Student: The target is an FCP1 homology domain-containing protein from the Patescibacteria group.

Target sequence: MYEPINEGAIVDLGNVIIAHWLTNTSPENFHTINYNAIPEVPNAMESLRIICDKFSGNITVAYNATNVAEQKIQAWLMTHSFFERTGISPDRVIRSTTGRDKTQYINQETLTNRGTTIVVDDRLEVLNFFVEKVKNLFLFHPQQSEVEEFNHTETLSHVIVVHDWINVISSI

Starting minibinder: DFTPKEYRKFHKLFQKFIKFAAEPGDDDDDKKYDKLYKEFMKWWRRFYKYYKKNRPKYRPFMKALRSGDDDDFDRFLRR

Predicted starting complex, target first:
Amino acid sequence: MYEPINEGAIVDLGNVIIAHWLTNTSPENFHTINYNAIPEVPNAMESLRIICDKFSGNITVAYNATNVAEQKIQAWLMTHSFFERTGISPDRVIRSTTGRDKTQYINQETLTNRGTTIVVDDRLEVLNFFVEKVKNLFLFHPQQSEVEEFNHTETLSHVIVVHDWINVISSI
Amino acid sequence: DFTPKEYRKFHKLFQKFIKFAAEPGDDDDDKKYDKLYKEFMKWWRRFYKYYKKNRPKYRPFMKALRSGDDDDFDRFLRR
Repeated sequence: MYEPINEGAIVDLGNVIIAHWLTNTSPENFHTINYNAIPEVPNAMESLRIICDKFSGNITVAYNATNVAEQKIQAWLMTHSFFERTGISPDRVIRSTTGRDKTQYINQETLTNRGTTIVVDDRLEVLNFFVEKVKNLFLFHPQQSEVEEFNHTETLSHVIVVHDWINVISSI
Repeated sequence: DFTPKEYRKFHKLFQKFIKFAAEPGDDDDDKKYDKLYKEFMKWWRRFYKYYKKNRPKYRPFMKALRSGDDDDFDRFLRR
């Protein structure tokens, strides 16, 4: 490893890589559908490859999931050739140990041990944790409710609102 | 590298895992999935160590895994 790598990425999975919004199905009901059929968010794999190459593999995909959801997610990644297409190591796809506490887990593993310069997530709650810790915070394709909260929180001044992966790649 | 026997086992394990993961189910099924999933991930992580060092060599095997086509798999083994 040459001189310190201070560049890296943390990327959310739901609605950032896997287009849950196209299913018309709530997350608690994903067990009732063919999860493998959910499409990729447009340009996600190609963009992740660019980021993976740019940061020499220092990219983490982080998500919250139940045990069953994790298994379906891993099958989705395999079926869509995620690892081949992006170059991301399986060891860098990390499940949070409990519900919505991925920010605590990710912070401990990535900010203290690996270096992180960008975060891509569709939730302000997650991005807010990284304010003043990470250089570029991308609020990805936010739903209307996130936009409304965007107008009412200090976090707004610290995030870059993007609508697709092309916006993300153009900004880095 | 995996032996031909290990490739056959991994190929079968992948197909079984993908089939189970695609099926509708409920939360009570996770014990069955848990064992299959853990075994699959163990083999996948072992294989990935070889894959990352020489992606072109192993690309035909990755294609055979994804397609589920026994002819693609047999072709890879005869390479």

Tutor: Every structure and outcome here is computed by a model, not measured.

Student: The first trial changes binder phenylalanine 17 to asparagine. In helix 1, Phe17 rests against the target's Gln71, Gln74 and Ala75. What happens?

Tutor: Predicted affinity is far lower, and the model cannot place the binder reliably. A small polar amide probably cannot replace the ring's broad contact with the target helix.

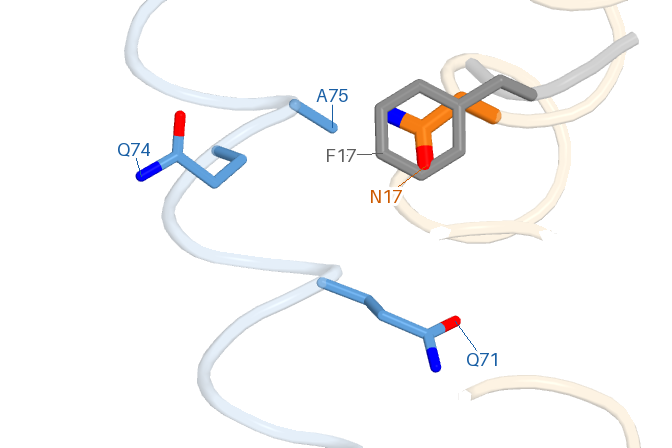
Phenylalanine 17 to asparagine beside target Gln71, Gln74 and Ala75, with the old side chain gray, the new one orange and target residues blue. These views use one predicted model apiece and draw its polar contacts as dashes; only those that persist from model to model count as bonds in the text.

Student: What about isoleucine 18 to methionine? Ile18 touches target Ala75.

Tutor: This is expected to be a stronger binder and becomes the best design so far. Met18 keeps Ala75 and reaches target Met78, perhaps because it is longer and more flexible. Elsewhere, binder Met62 meets target Glu84, while Phe17 loses Gln74.

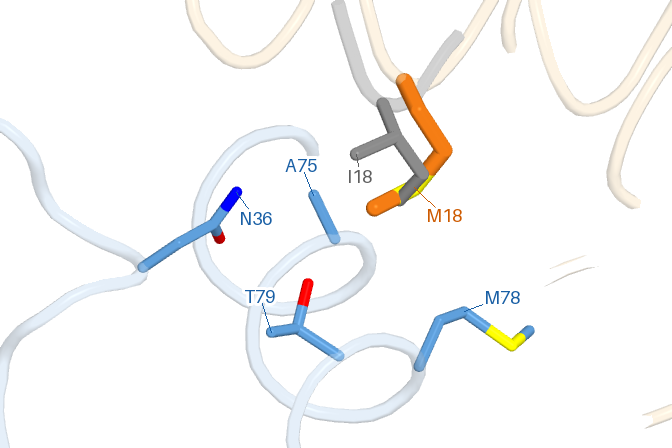
Isoleucine 18 to methionine, with target Asn36, Ala75, Met78 and Thr79.

Student: Next is tyrosine 48 to aspartate, in helix 2. Tyr48 lies against target Ser89 and Pro90.

Tutor: The design is far inferior by the score. Asp48 hydrogen-bonds to Ser89 and still touches Pro90, and some contacts appear elsewhere. Aromatic rings sit well against proline, so a short, charged side chain is likely a poor trade.

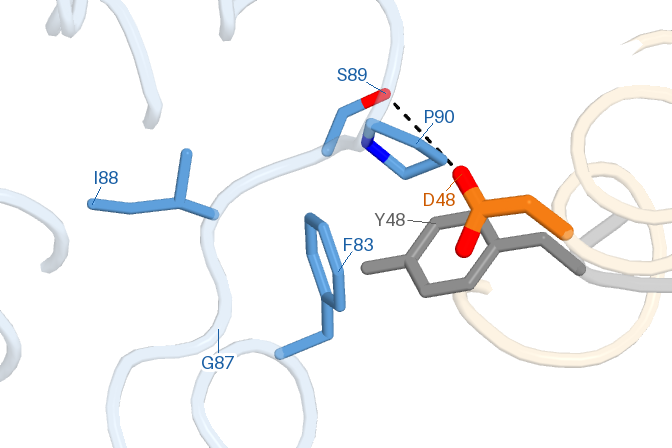
Tyrosine 48 to aspartate, with target Phe83, Gly87, Ile88, Ser89 and Pro90.

Student: How does phenylalanine 17 to isoleucine fare? The ring now contacts target Gln71 and Ala75.

Tutor: It is predicted to be very harmful, leaving no dependable binding arrangement. Taken with asparagine, this suggests that being hydrophobic is not enough here, and that the ring's size and flat shape matter.

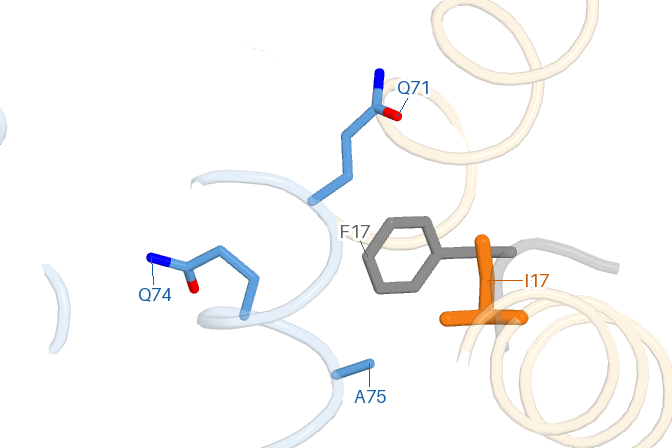
Phenylalanine 17 to isoleucine, with target Gln71, Gln74 and Ala75.

Student: Now take tyrosine 37 to leucine with phenylalanine 40 to glutamate, both in helix 2. Tyr37 hydrogen-bonds to target Glu70 and leans on it, Gln71 and Gln74. Phe40 touches target Met78.

Tutor: Expect a much weaker binder, whose position is uncertain. Leucine cannot make that hydrogen bond, and glutamate brings charge to a nonpolar contact. Either or both could be responsible.

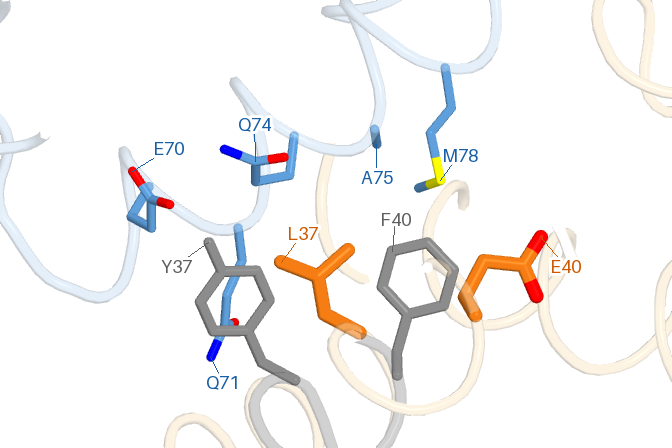
Tyrosine 37 to leucine and phenylalanine 40 to glutamate, with target Glu70, Gln71, Gln74, Ala75 and Met78.

Student: And arginine 55 to methionine, in helix 3? Arg55 only grazes target Phe83, Glu84 and Gly87.

Tutor: Predicted affinity is higher, so Met55 joins Met18 in the best design so far. It settles against Glu84, while binder Tyr51 gains a hydrogen bond to Glu84 and binder Arg66 gains one to the target's Met78 backbone. Met18, Tyr33 and Met62 each lose a contact. An uncharged chain may let this end of the binder seat better.

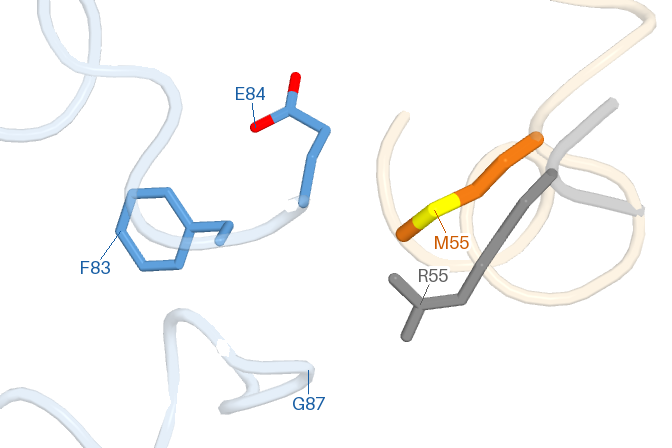
Arginine 55 to methionine, with target Phe83, Glu84 and Gly87.

Student: What does phenylalanine 40 to leucine do? Phe40 still sits against target Met78.

Tutor: Predicted affinity falls sharply, and no trustworthy complex emerges. Methionine interacts well with aromatic rings, and neither leucine nor glutamate offers one. The ring may also support the binder's own fold.

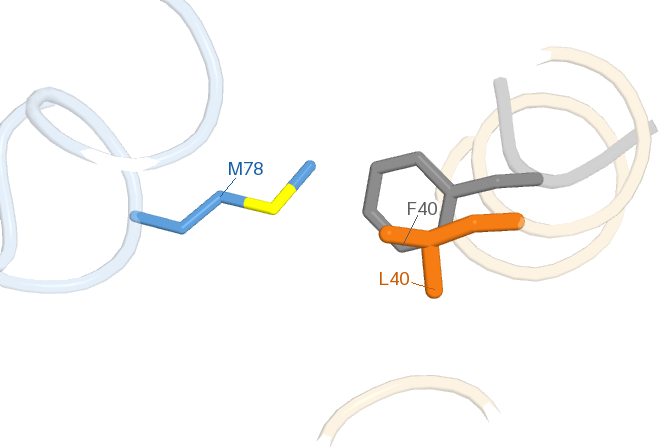
Phenylalanine 40 to leucine, with target Met78.

Student: Consider proline 24 to histidine with tryptophan 44 to tyrosine. Pro24, in a loop, brushes target His31. Trp44, in helix 2, covers target Met78, Phe83 and Pro90.

Tutor: The pair is predicted to be highly harmful, and the model finds no convincing fit. Tyrosine may be too small for that hydrophobic patch, but this trial cannot separate its effect from the histidine's.

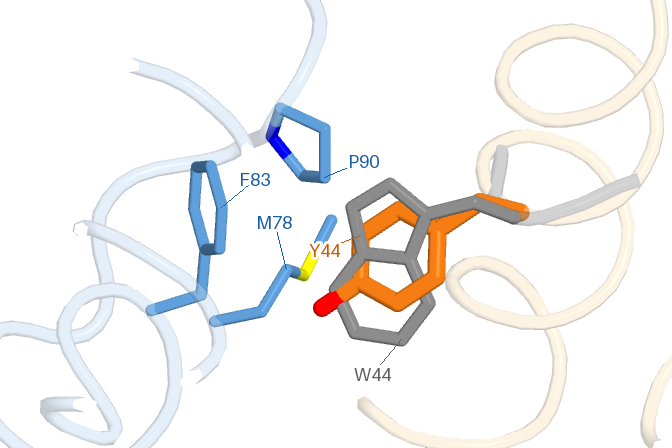
Tryptophan 44 to tyrosine, with target Met78, Phe83 and Pro90.

Student: How about phenylalanine 20 to tryptophan? Phe20, in helix 1, contacts target Gln71.

Tutor: The two are about level by the score, so the substitution is not kept. Trp20 also touches Gln71, and binder Gly25 gains a backbone hydrogen bond with target His31. The larger ring seems to add nothing useful.

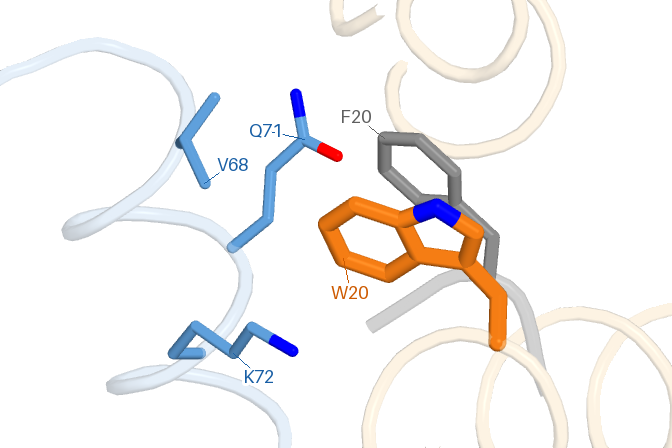
Phenylalanine 20 to tryptophan, with target Val68, Gln71 and Lys72.

Student: Then comes glutamate 23 to glutamine. Glu23 has a backbone hydrogen bond to target Lys72.

Tutor: It is predicted to be harmless but no improvement, and is left behind. Gln23 keeps the bond, which presumably needs no side-chain charge. Binder Met18 and Gly25 gain contacts, while Arg66 loses its hydrogen bond to target Ser81.

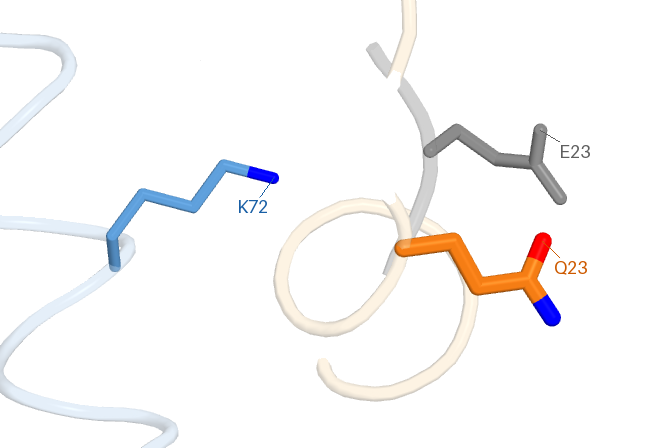
Glutamate 23 to glutamine near target Lys72, with the old binder laid onto the new pose.

Student: What of phenylalanine 20 to asparagine, at that same contact with target Gln71?

Tutor: This is superior by the score, and Asn20 enters the best design so far. It has no lasting contact with the target, but binder Tyr33 returns to Gln71. Removing the ring may make room for Tyr33, which would also fit tryptophan bringing no gain.

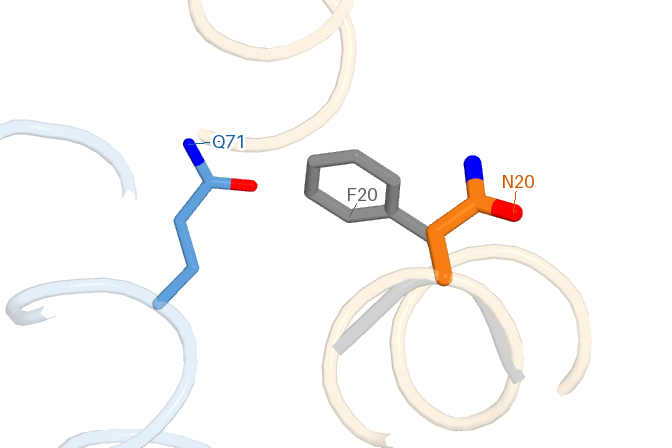
Phenylalanine 20 to asparagine, with target Gln71.

Student: Does aspartate 30 to glutamate matter? Asp30, in helix 2, hydrogen-bonds to target Asn67.

Tutor: Predicted affinity is essentially unchanged, and Asp30 stays. The longer Glu30 hardly reaches a contact with Asn67, so that hydrogen bond probably contributes little.

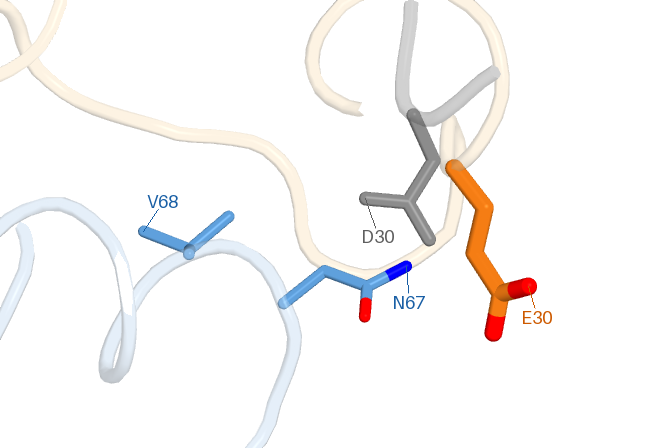
Aspartate 30 to glutamate, with target Asn67 and Val68.

Student: Next are alanine 22 to arginine and tyrosine 48 to phenylalanine. Ala22, in helix 1, skims target Lys72, and Tyr48 now rests on target Phe83 and Pro90.

Tutor: Together they are expected to give a weaker binder. Arg22 only brushes target Asn36 and Lys72, while Phe48 keeps both contacts and adds Ser89. A positive charge near Lys72 or the missing hydroxyl could be the cost, but the contacts do not settle it.

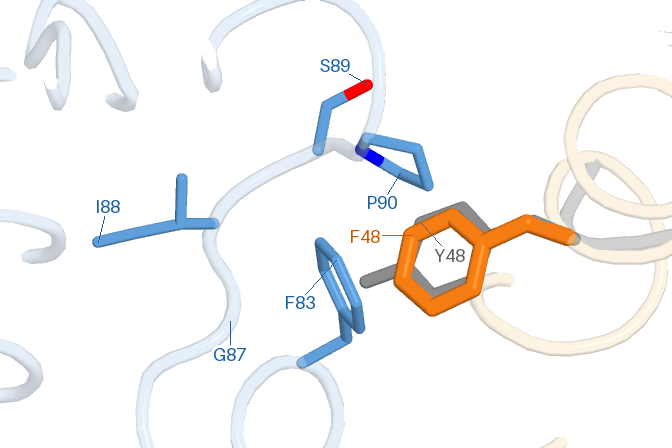
Tyrosine 48 to phenylalanine, with target Phe83, Gly87, Ile88, Ser89 and Pro90.

Student: And arginine 59 to lysine? Arg59, in helix 3, has no persistent target contact at this stage.

Tutor: The substitution is predicted to be neutral and is not adopted. Lys59 keeps the charge and likewise stays clear of the target, which likely explains it.

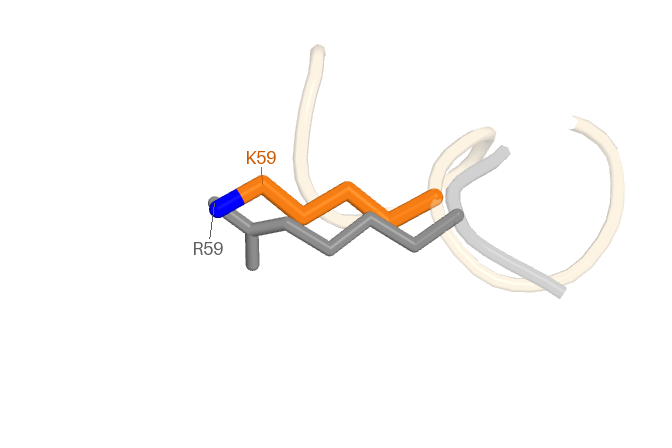
Arginine 59 to lysine, with no target residue close enough to be drawn.

Student: What about proline 24 to leucine with aspartate 34 to arginine? Pro24 has only a glancing contact with target His31, as does Asp34, in helix 2, with target Gln71.

Tutor: Predicted affinity is higher, and both are kept. Leu24 nestles against target Val68 and Gln71 and makes a backbone hydrogen bond to Lys72, while binder Glu23 loses its own and Tyr33 leaves Gln71. Arg34 lies along target Asn67 and forms a salt bridge with Glu70, though it also nears the target's positive Arg95. The added packing and the charge pairing may each help, but neither is tested alone.

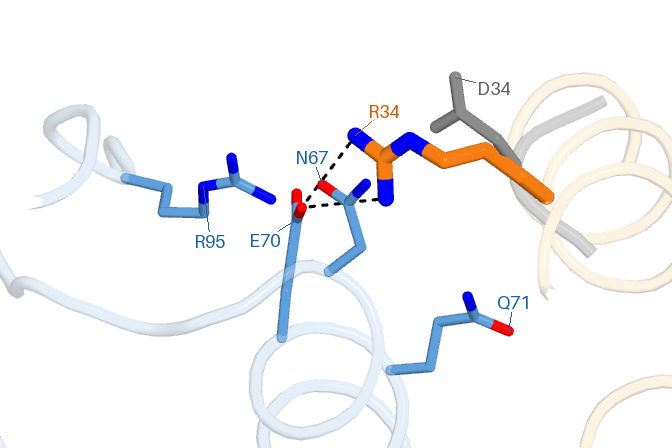
Aspartate 34 to arginine, with target Asn67, Glu70, Gln71 and Arg95.

Student: Which design is best overall?

Tutor: That last one, carrying Met18, Asn20, Leu24, Arg34 and Met55. It is expected to be a far stronger binder than the start, and its modelled interface is confident.

Final sequence: DFTPKEYRKFHKLFQKFMKNAAELGDDDDDKKYRKLYKEFMKWWRRFYKYYKKNMPKYRPFMKALRSGDDDDFDRFLRR

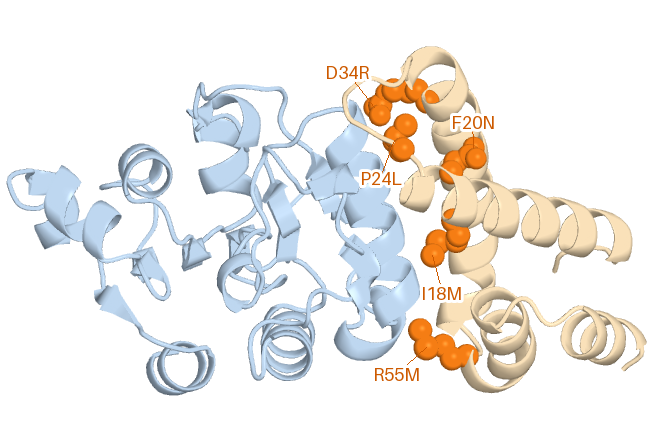
The final complex, with the target pale blue, the binder pale orange and side chains that differ from the start as orange spheres.

Student: So what does this target want from a binder?

Tutor: The predictions favor an aromatic core. Binder Phe17 and Tyr37 lie along the target helix around Gln71 and Gln74. Phe14, Phe40 and Trp44 gather around target Met78, and Trp44 and Tyr48 cover target Pro90. Single substitutions support the rings at 17, 40 and 48. Those at 37 and 44 are changed only in pairs, and Phe14 is untested.

Around that core, the predictions favor methionine at 18 and 55, beside target Ala75 and Glu84, and a small polar residue over a ring at 20. They also favor leucine at 24, against target Val68, together with arginine at 34, facing target Glu70. Positions 23, 30 and 59 tolerate similar side chains. Avoid trading the core rings for smaller or charged residues, even when the replacement offers a hydrogen bond.